A histidine on a helix of the target, flanked by methionine, tyrosine and isoleucine, lay in the middle of the site studied here. The target was a CARD domain-containing protein from Schistosoma, possibly represented by just one of its domains, and the binder was a 70-residue helical miniprotein. No binding was measured, and every structure and outcome below is a computational prediction.

Target sequence: MTASLPKIEVMRFDGSPLKFWTFIKGFKANIADRVEDDTQKLMYLIHYCEGAAKDAIEHCVLLPEREGYTKAISILHEQFGKPHDIVEAFLT

Starting binder sequence: HHEEEEEEEEERREEIRHLEKSMRFFERLIERLERMKDRSSDVRLARRLERIIRGMRKFVKMLEEEVEEN

Backbone model:
């Protein structure tokens, strides 16, 4: 494995509910499935998040190594990916 | 053709800025964690913080290499 970031276009996520599932699926397919280390997965996740999304998950670095990434994904889903948030964003 | 080249150049500069911004974010977080570690009298917490900091330094080095490749 080369020690560089993958040369892959991963969208940046700012917390828009309309883009949540596109971001999560792209991130998992292009980054998370290629990286075994959960701490590194979390670092990549924070790197590709910005705005409200980054603010919501940056504290997860303080969680145990096996829990940080999973919790961060859960936070993004809960805050930006619930069905009612997506429908409400679509209708406005 | 000139607009396409300018867009590609701007995208490259934006990618570098994003990498550098992310490096600064993690470097500042490392500094905060080091201070927390140094003030801790709890050996288990200090060891955990040391591992977290080591992982972040590895990630920052990877970002640095990406900047140099662009």
């Amino acid at each position: 494995m080369t020690a560089s970031l993958p040369k892959i276009e991963v969208m940046r996520f700012d917390g828009s509910p309309l883009k949540f599932w596109t971001f999560i699926k792209g991130f998992k397919a292009n980054i998370a499935d290629r990286v075994e280390d959960d701490t590194q997965k979390l670092m990549y996740l924070i790197h590709y998040c910005e705005g409200a999304a980054k603010d919501a998950i940056e504290h997860c670095v303080l969680l145990p190594e096996r829990e940080g990434y999973t919790k961060a994904i859960s936070i993004l889903h809960e805050q930006f990916g619930k069905p009612h948030d997506i429908v409400e964003a679509f209708l406005t | 053709h000139h607009e396409e080249e300018e867009e590609e150049e701007e995208e490259r500069r934006e990618e570098i800025r994003h990498l550098e911004k992310s490096m600064r974010f993690f470097e500042r977080l490392i500094e905060r964690l080091e201070r927390m570690k140094d003030r801790s009298s709890d050996v288990r917490l200090a060891r955990r913080l040391e591992r977290i900091i080591r992982g972040m330094r590895k990630f920052v080095k990877m970002l640095e290499e990406e900047v140099e490749e662009n």

On helix 1 of the binder, H18 and S22 hydrogen-bonded to that histidine, target H47, while F25, F26 and L29 covered a largely nonpolar strip that included target M43, I46 and V61. Helix 2 laid F59 across target M43, Y44 and H47. Each mutant carried one or more replacements in the binder and was compared with the current lead, the best design up to that point.

E69->V left predicted binding essentially unchanged. The glutamate, at the end of helix 2, had only grazed target K7, and valine made no lasting contact. The position appeared to lie outside the working interface, and the starting design was retained.

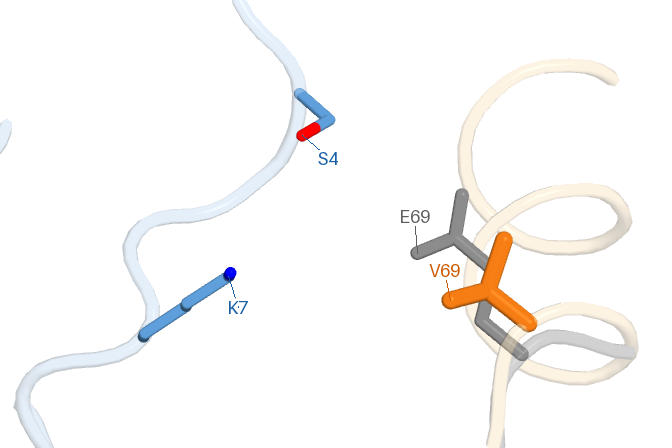
E69->V near target S4 and K7, with the old side chain in gray, the new one in orange and target residues in blue. Here and below, any dashes link polar atoms that lie close in one sampled model; a bond that most other predictions lack is treated as absent in the text.

With H18->E + F25->A + E66->Y, predicted binding was far weaker. H18 had hydrogen-bonded to target R12 and the backbone of H47, F25 had rested against target I46, K54 and E58, and E66 had touched target L5. The mutant could not be placed reliably on the target. Removing two rings from helix 1 was a plausible cause, although the replacements could not be judged separately.

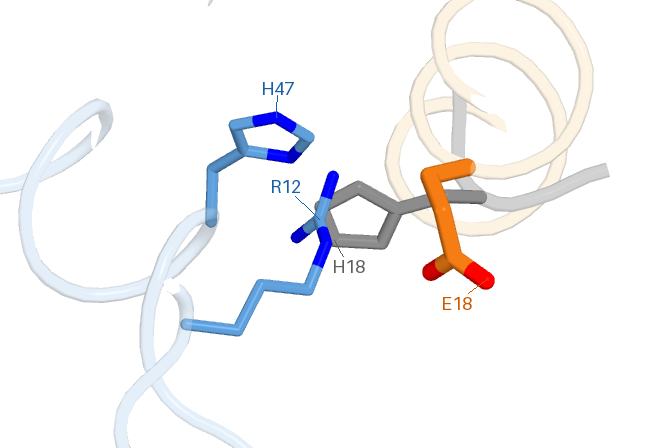
H18->E beside target R12 and H47.

F25->Y + F59->Y + E65->Q was also expected to reduce affinity sharply. No dependable binding mode emerged. Binder E65 had made no regular contact, so suspicion fell on the two new hydroxyl groups. Burying a hydroxyl without a partner is costly, and this may have mattered at position 59, which lay against target M43, Y44 and H47.

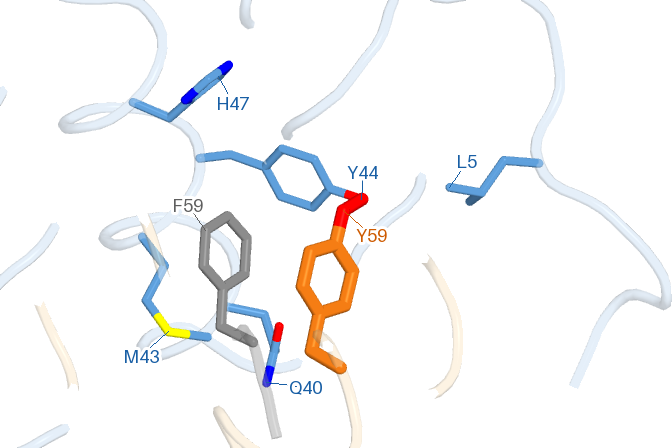
F59->Y among target Q40, M43, Y44 and H47.

F26->M alone made predicted binding much weaker. The phenylalanine had sat on target M43 and I46, and with methionine the binder's position became uncertain. Since both side chains are hydrophobic, this patch probably needed the flat, rigid shape of the ring as well as its nonpolar character.

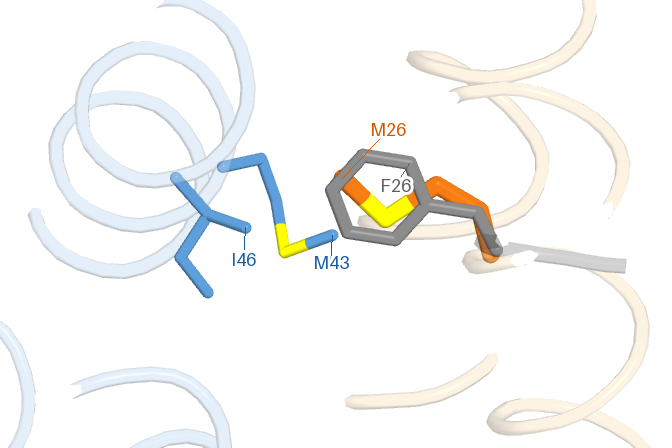
F26->M next to target M43 and I46.

For M62->L + L63->E, predicted binding was weaker. M62 had contacted target A3 and Y44, and L63 had contacted target L5, whereas the mutant yielded no trustworthy complex. Placing a charge at a nonpolar contact may have been responsible, as may the shorter reach of leucine at 62.

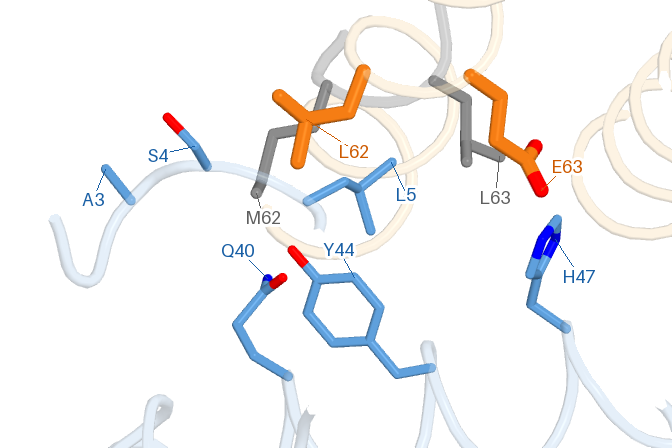
M62->L + L63->E near target A3, L5, Y44 and H47.

F25->W was expected to enhance affinity, and this mutant became the current lead. Tryptophan met the same target residues as phenylalanine, namely I46, K54 and E58. The gain therefore seemed to come from fuller coverage of an existing patch, with the broader indole lying against the isoleucine and the aliphatic portions of the two charged side chains.

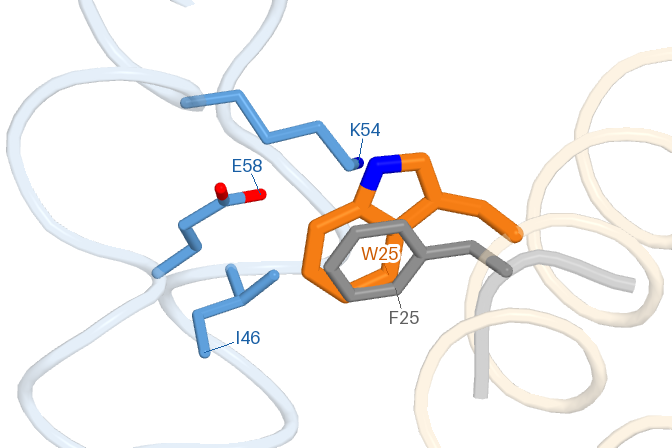
F25->W against target I46, K54 and E58.

Predicted binding was stronger again with I52->L + M62->W, and both replacements were carried forward. I52 had only brushed target V61 and L62, whereas leucine settled against V61. Tryptophan at 62 kept the contact with target Y44 and extended to H47. In addition, binder L63 now reached H47, and the backbone of binder G55 regained a hydrogen bond to target Q40 seen in the starting design. Helix 2 appeared better seated, though neither replacement could be credited alone.

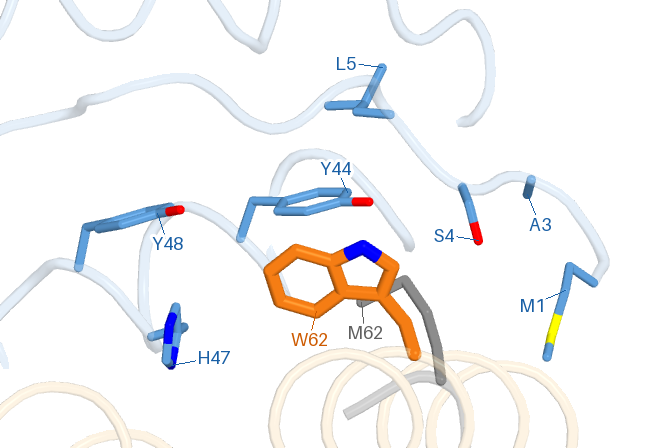
M62->W near target Y44, H47 and Y48.

F26->Y + K58->V + W62->E made predicted binding far weaker. K58 had been marginal, just reaching target Q40, but F26 had covered target M43 and I46, and W62 had covered Y44 and H47. The mutant had no well-defined position on the target. Adding polarity at both aromatic contacts, and removing one ring entirely, was the likely explanation.

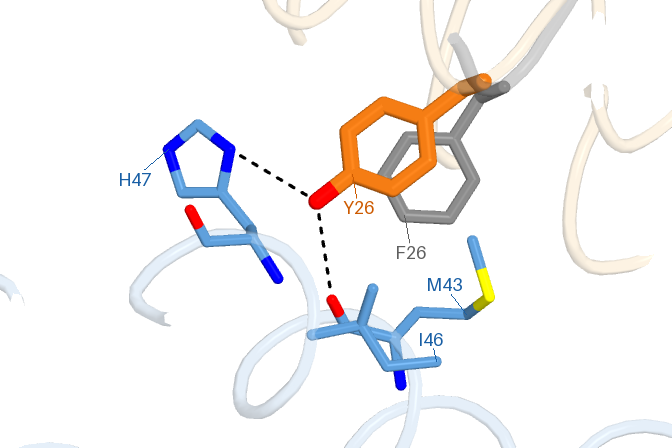
F26->Y beside target M43, I46 and H47.

A large reduction in affinity was likewise expected for E15->R + F26->Y + E65->D. Binder position 15 exchanged a faint contact with target R12 for one with E9, binder E14 formed a salt bridge to R12, and binder position 65 stayed out of the interface. Y26 hydrogen-bonded to the backbone of target M43 and still touched that residue, but lost I46. Together with the methionine mutant, this suggested that position 26 depended on a precise nonpolar fit for which a hydrogen bond could not compensate.

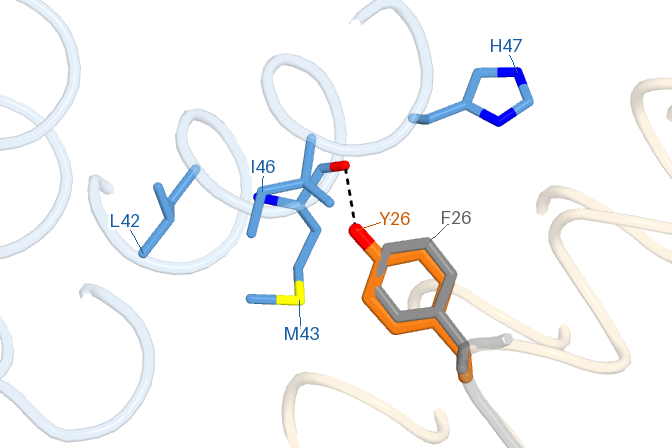
F26->Y with target L42, M43, I46 and H47.

H18->N + W62->I gave weaker predicted binding. Asparagine still touched target R12 but lost the histidine's contact with H47, including the backbone hydrogen bond. Isoleucine only skimmed target A3, S4, Q40 and Y44, where tryptophan had lain on Y44 and H47. Both smaller side chains thus withdrew from the central histidine, which probably accounted for the decline.

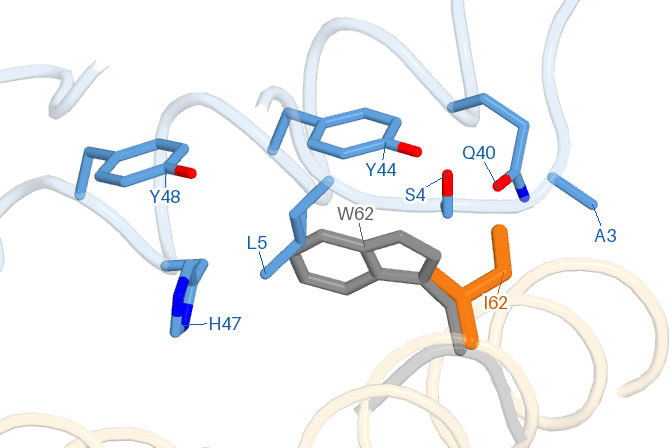
W62->I near target A3, S4, Q40, Y44 and H47.

M23->I + G55->K + M56->T gave stronger predicted binding and became the current lead. Position 23 had no persistent target contact in either form, and threonine at 56 largely gave up the methionine's contacts with target M43 and V61. Lysine at 55 preserved the backbone hydrogen bond to target Q40, lay along D37 and T39, and formed salt bridges to target D37 and E65. A long cationic side chain suited this acidic edge and was the likeliest source of the gain, although it was not tested alone.

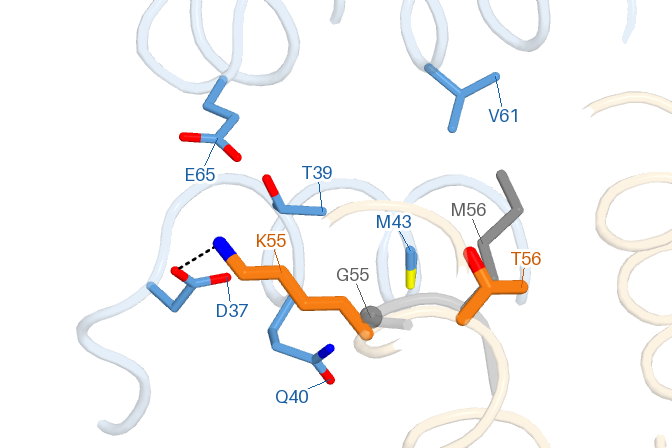
G55->K + M56->T among target D37, T39, Q40, M43, V61 and E65.

S22->N + W25->R + L29->V was expected to reduce affinity severely. These replacements ran along the binding face of helix 1, altering the hydrogen bond to target H47, the cover over I46, K54 and E58, and the contact with V61. No reliable complex was obtained. Arginine could in principle pair with target E58, but it would also face K54 and would probably cover I46 poorly.

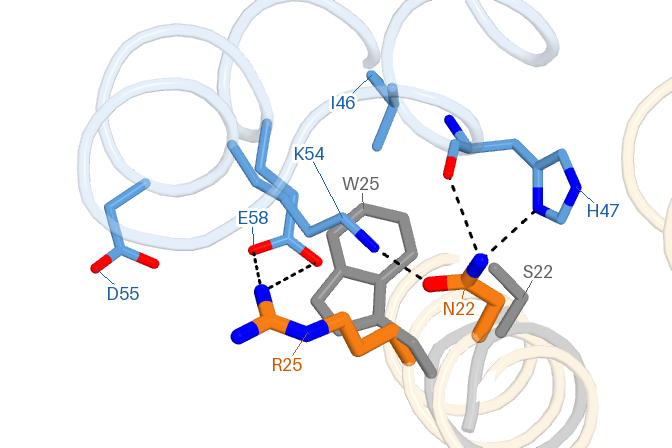
W25->R + S22->N near target I46, H47, K54 and E58.

E14->R made no appreciable difference to predicted binding and was not adopted. In the current lead the glutamate only just reached target R12, and arginine found no regular partner, while binder T56 moved into contact with target M43. Tolerance of a charge reversal implied that the E14 salt bridge of the starting design was dispensable by this stage.

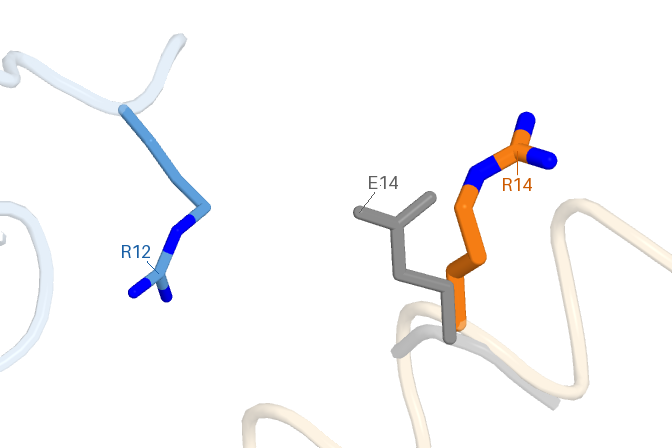
E14->R near target R12.

Predicted binding was much weaker for E14->Q + L29->W + W62->F. Glutamine made no sustained contact, at a position that had already tolerated change. W29 touched target L62 as well as V61, but F62 retained only target Y44 and lost H47, and binder K55 lost its backbone hydrogen bond to target Q40. The bulk at 29 may have displaced the helices, or the smaller ring at 62 may have been insufficient. The contacts did not distinguish these explanations.

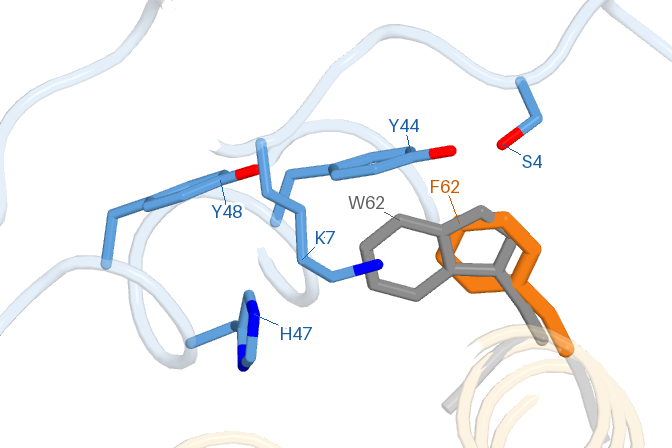
W62->F near target Y44, H47 and Y48.

L52->F + F59->Y was expected to reduce affinity greatly. L52 had fitted against target V61 and F59 against M43, Y44 and H47, but the mutant's placement was unresolved. Tyrosine at 59 had now accompanied a large loss twice, consistent with a poorly accommodated hydroxyl, though crowding by phenylalanine at 52 could also have contributed.

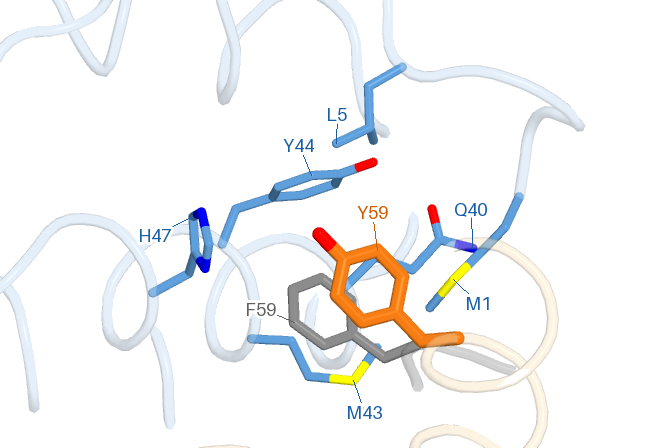
F59->Y with target L5, Q40, M43, Y44 and H47.

After L19->K, predicted binding stayed about the same, and the current lead was kept. Leucine and lysine both lay at the fringe of target H47. Binder H18 and W62 lost their close side-chain fit against that histidine, and the contacts did not explain why this carried no evident cost.

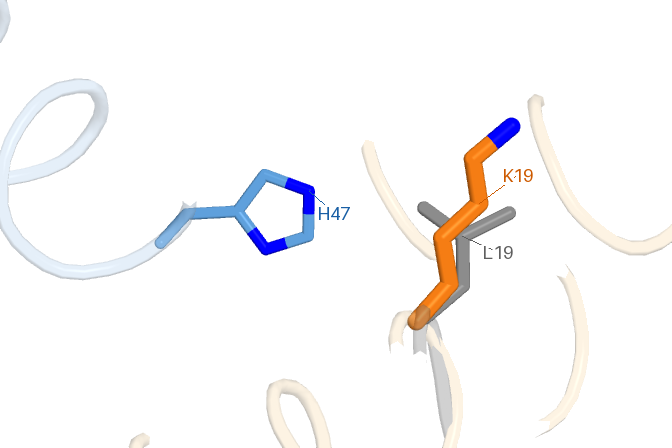
L19->K beside target H47.

K55->R + F59->V + L63->Y produced far weaker predicted binding. The mutant could not be positioned with any certainty. Arginine conserved the charge that had paired with target D37 and E65, so the more probable causes were the loss of the ring over target M43, Y44 and H47, or the bulkier tyrosine where L63 had met H47.

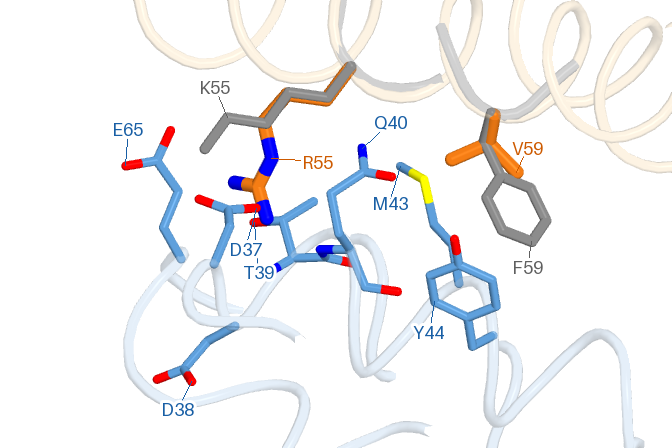
K55->R + F59->V, laid onto the pose of the current lead, near target D37, Q40, M43, Y44 and E65.

S22->E + K55->L was expected to reduce affinity. Glutamate kept the hydrogen bond to target H47 and added a salt bridge to K54, but binder H18 lost its hold on H47. Leucine at 55 retained only target T39, giving up the salt bridges and the Q40 hydrogen bond. New contacts from binder F26 to target H47 and from binder M36 to target L62 apparently did not offset these losses.

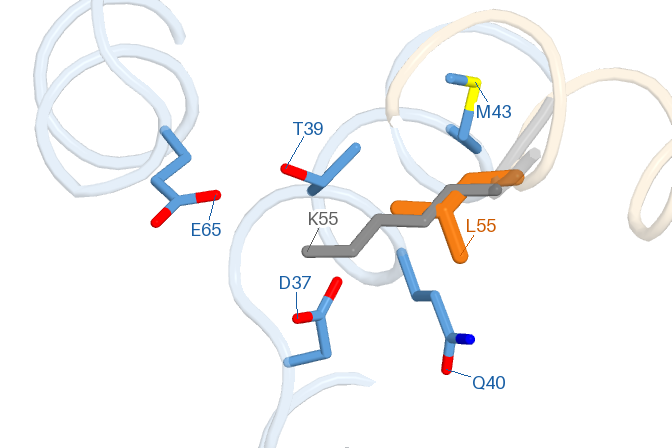
K55->L near target D37, T39, Q40 and E65.

With H18->G + E20->N + K55->A, predicted binding was weaker. Position 20 stayed clear of the target. Glycine removed the contacts with target R12 and H47, and alanine kept only the backbone hydrogen bond to target Q40. Binder W62 also slipped off H47, while binder M36 reached target L62. The result fitted useful roles for both H18 and K55 without separating them.

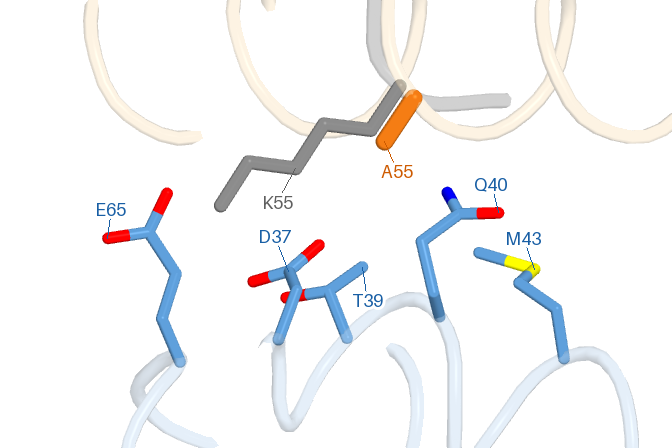
K55->A near target D37, T39, Q40 and E65.

The best design overall was therefore the M23->I + G55->K + M56->T mutant, which also carried F25->W, I52->L and M62->W. Its predicted binding was far stronger than that of the starting design, and its interface was modelled with confidence.

Final binder sequence: HHEEEEEEEEERREEIRHLEKSIRWFERLIERLERMKDRSSDVRLARRLERLIRKTRKFVKWLEEEVEEN

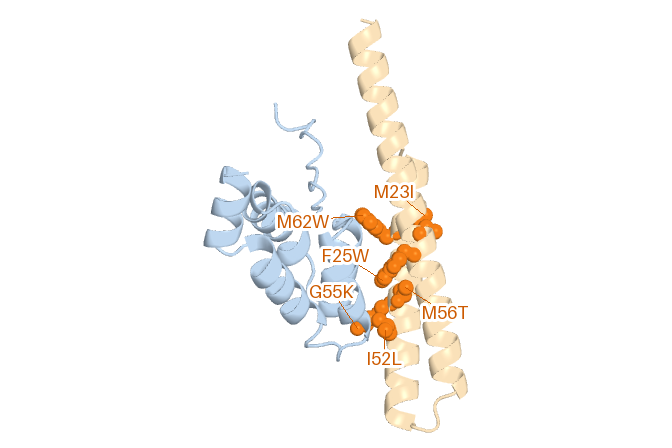
The final complex, with the target in pale blue, the binder in pale orange and side chains that differ from the start as orange spheres.

The predictions favored a binder that covered the target's central patch with closely fitted aromatic rings: tryptophan at 25 over I46, K54 and E58, phenylalanine at 26 over M43 and I46, phenylalanine at 59 over M43, Y44 and H47, and tryptophan at 62 over Y44 and H47. Only positions 25 and 26 were tested in isolation among these. Target H47 was further enclosed by binder L63 and by hydrogen bonds from binder H18 and S22, while leucines at 29 and 52 met target V61. At the acidic edge, the predictions favored lysine at 55, paired with target D37 and E65. Binder R51 also paired with target E65, and binder R48 hydrogen-bonded to the backbone of target L62.

The replacements to avoid, judged mostly from combined mutants, were methionine or tyrosine at 26, tyrosine or valine at 59, small or charged residues at 25 and 62, smaller residues at 18, uncharged residues at 55, and possibly bulky rings at 29 and 52. Changes at the peripheral positions 14, 19 and 69 were expected to do little for affinity in either direction.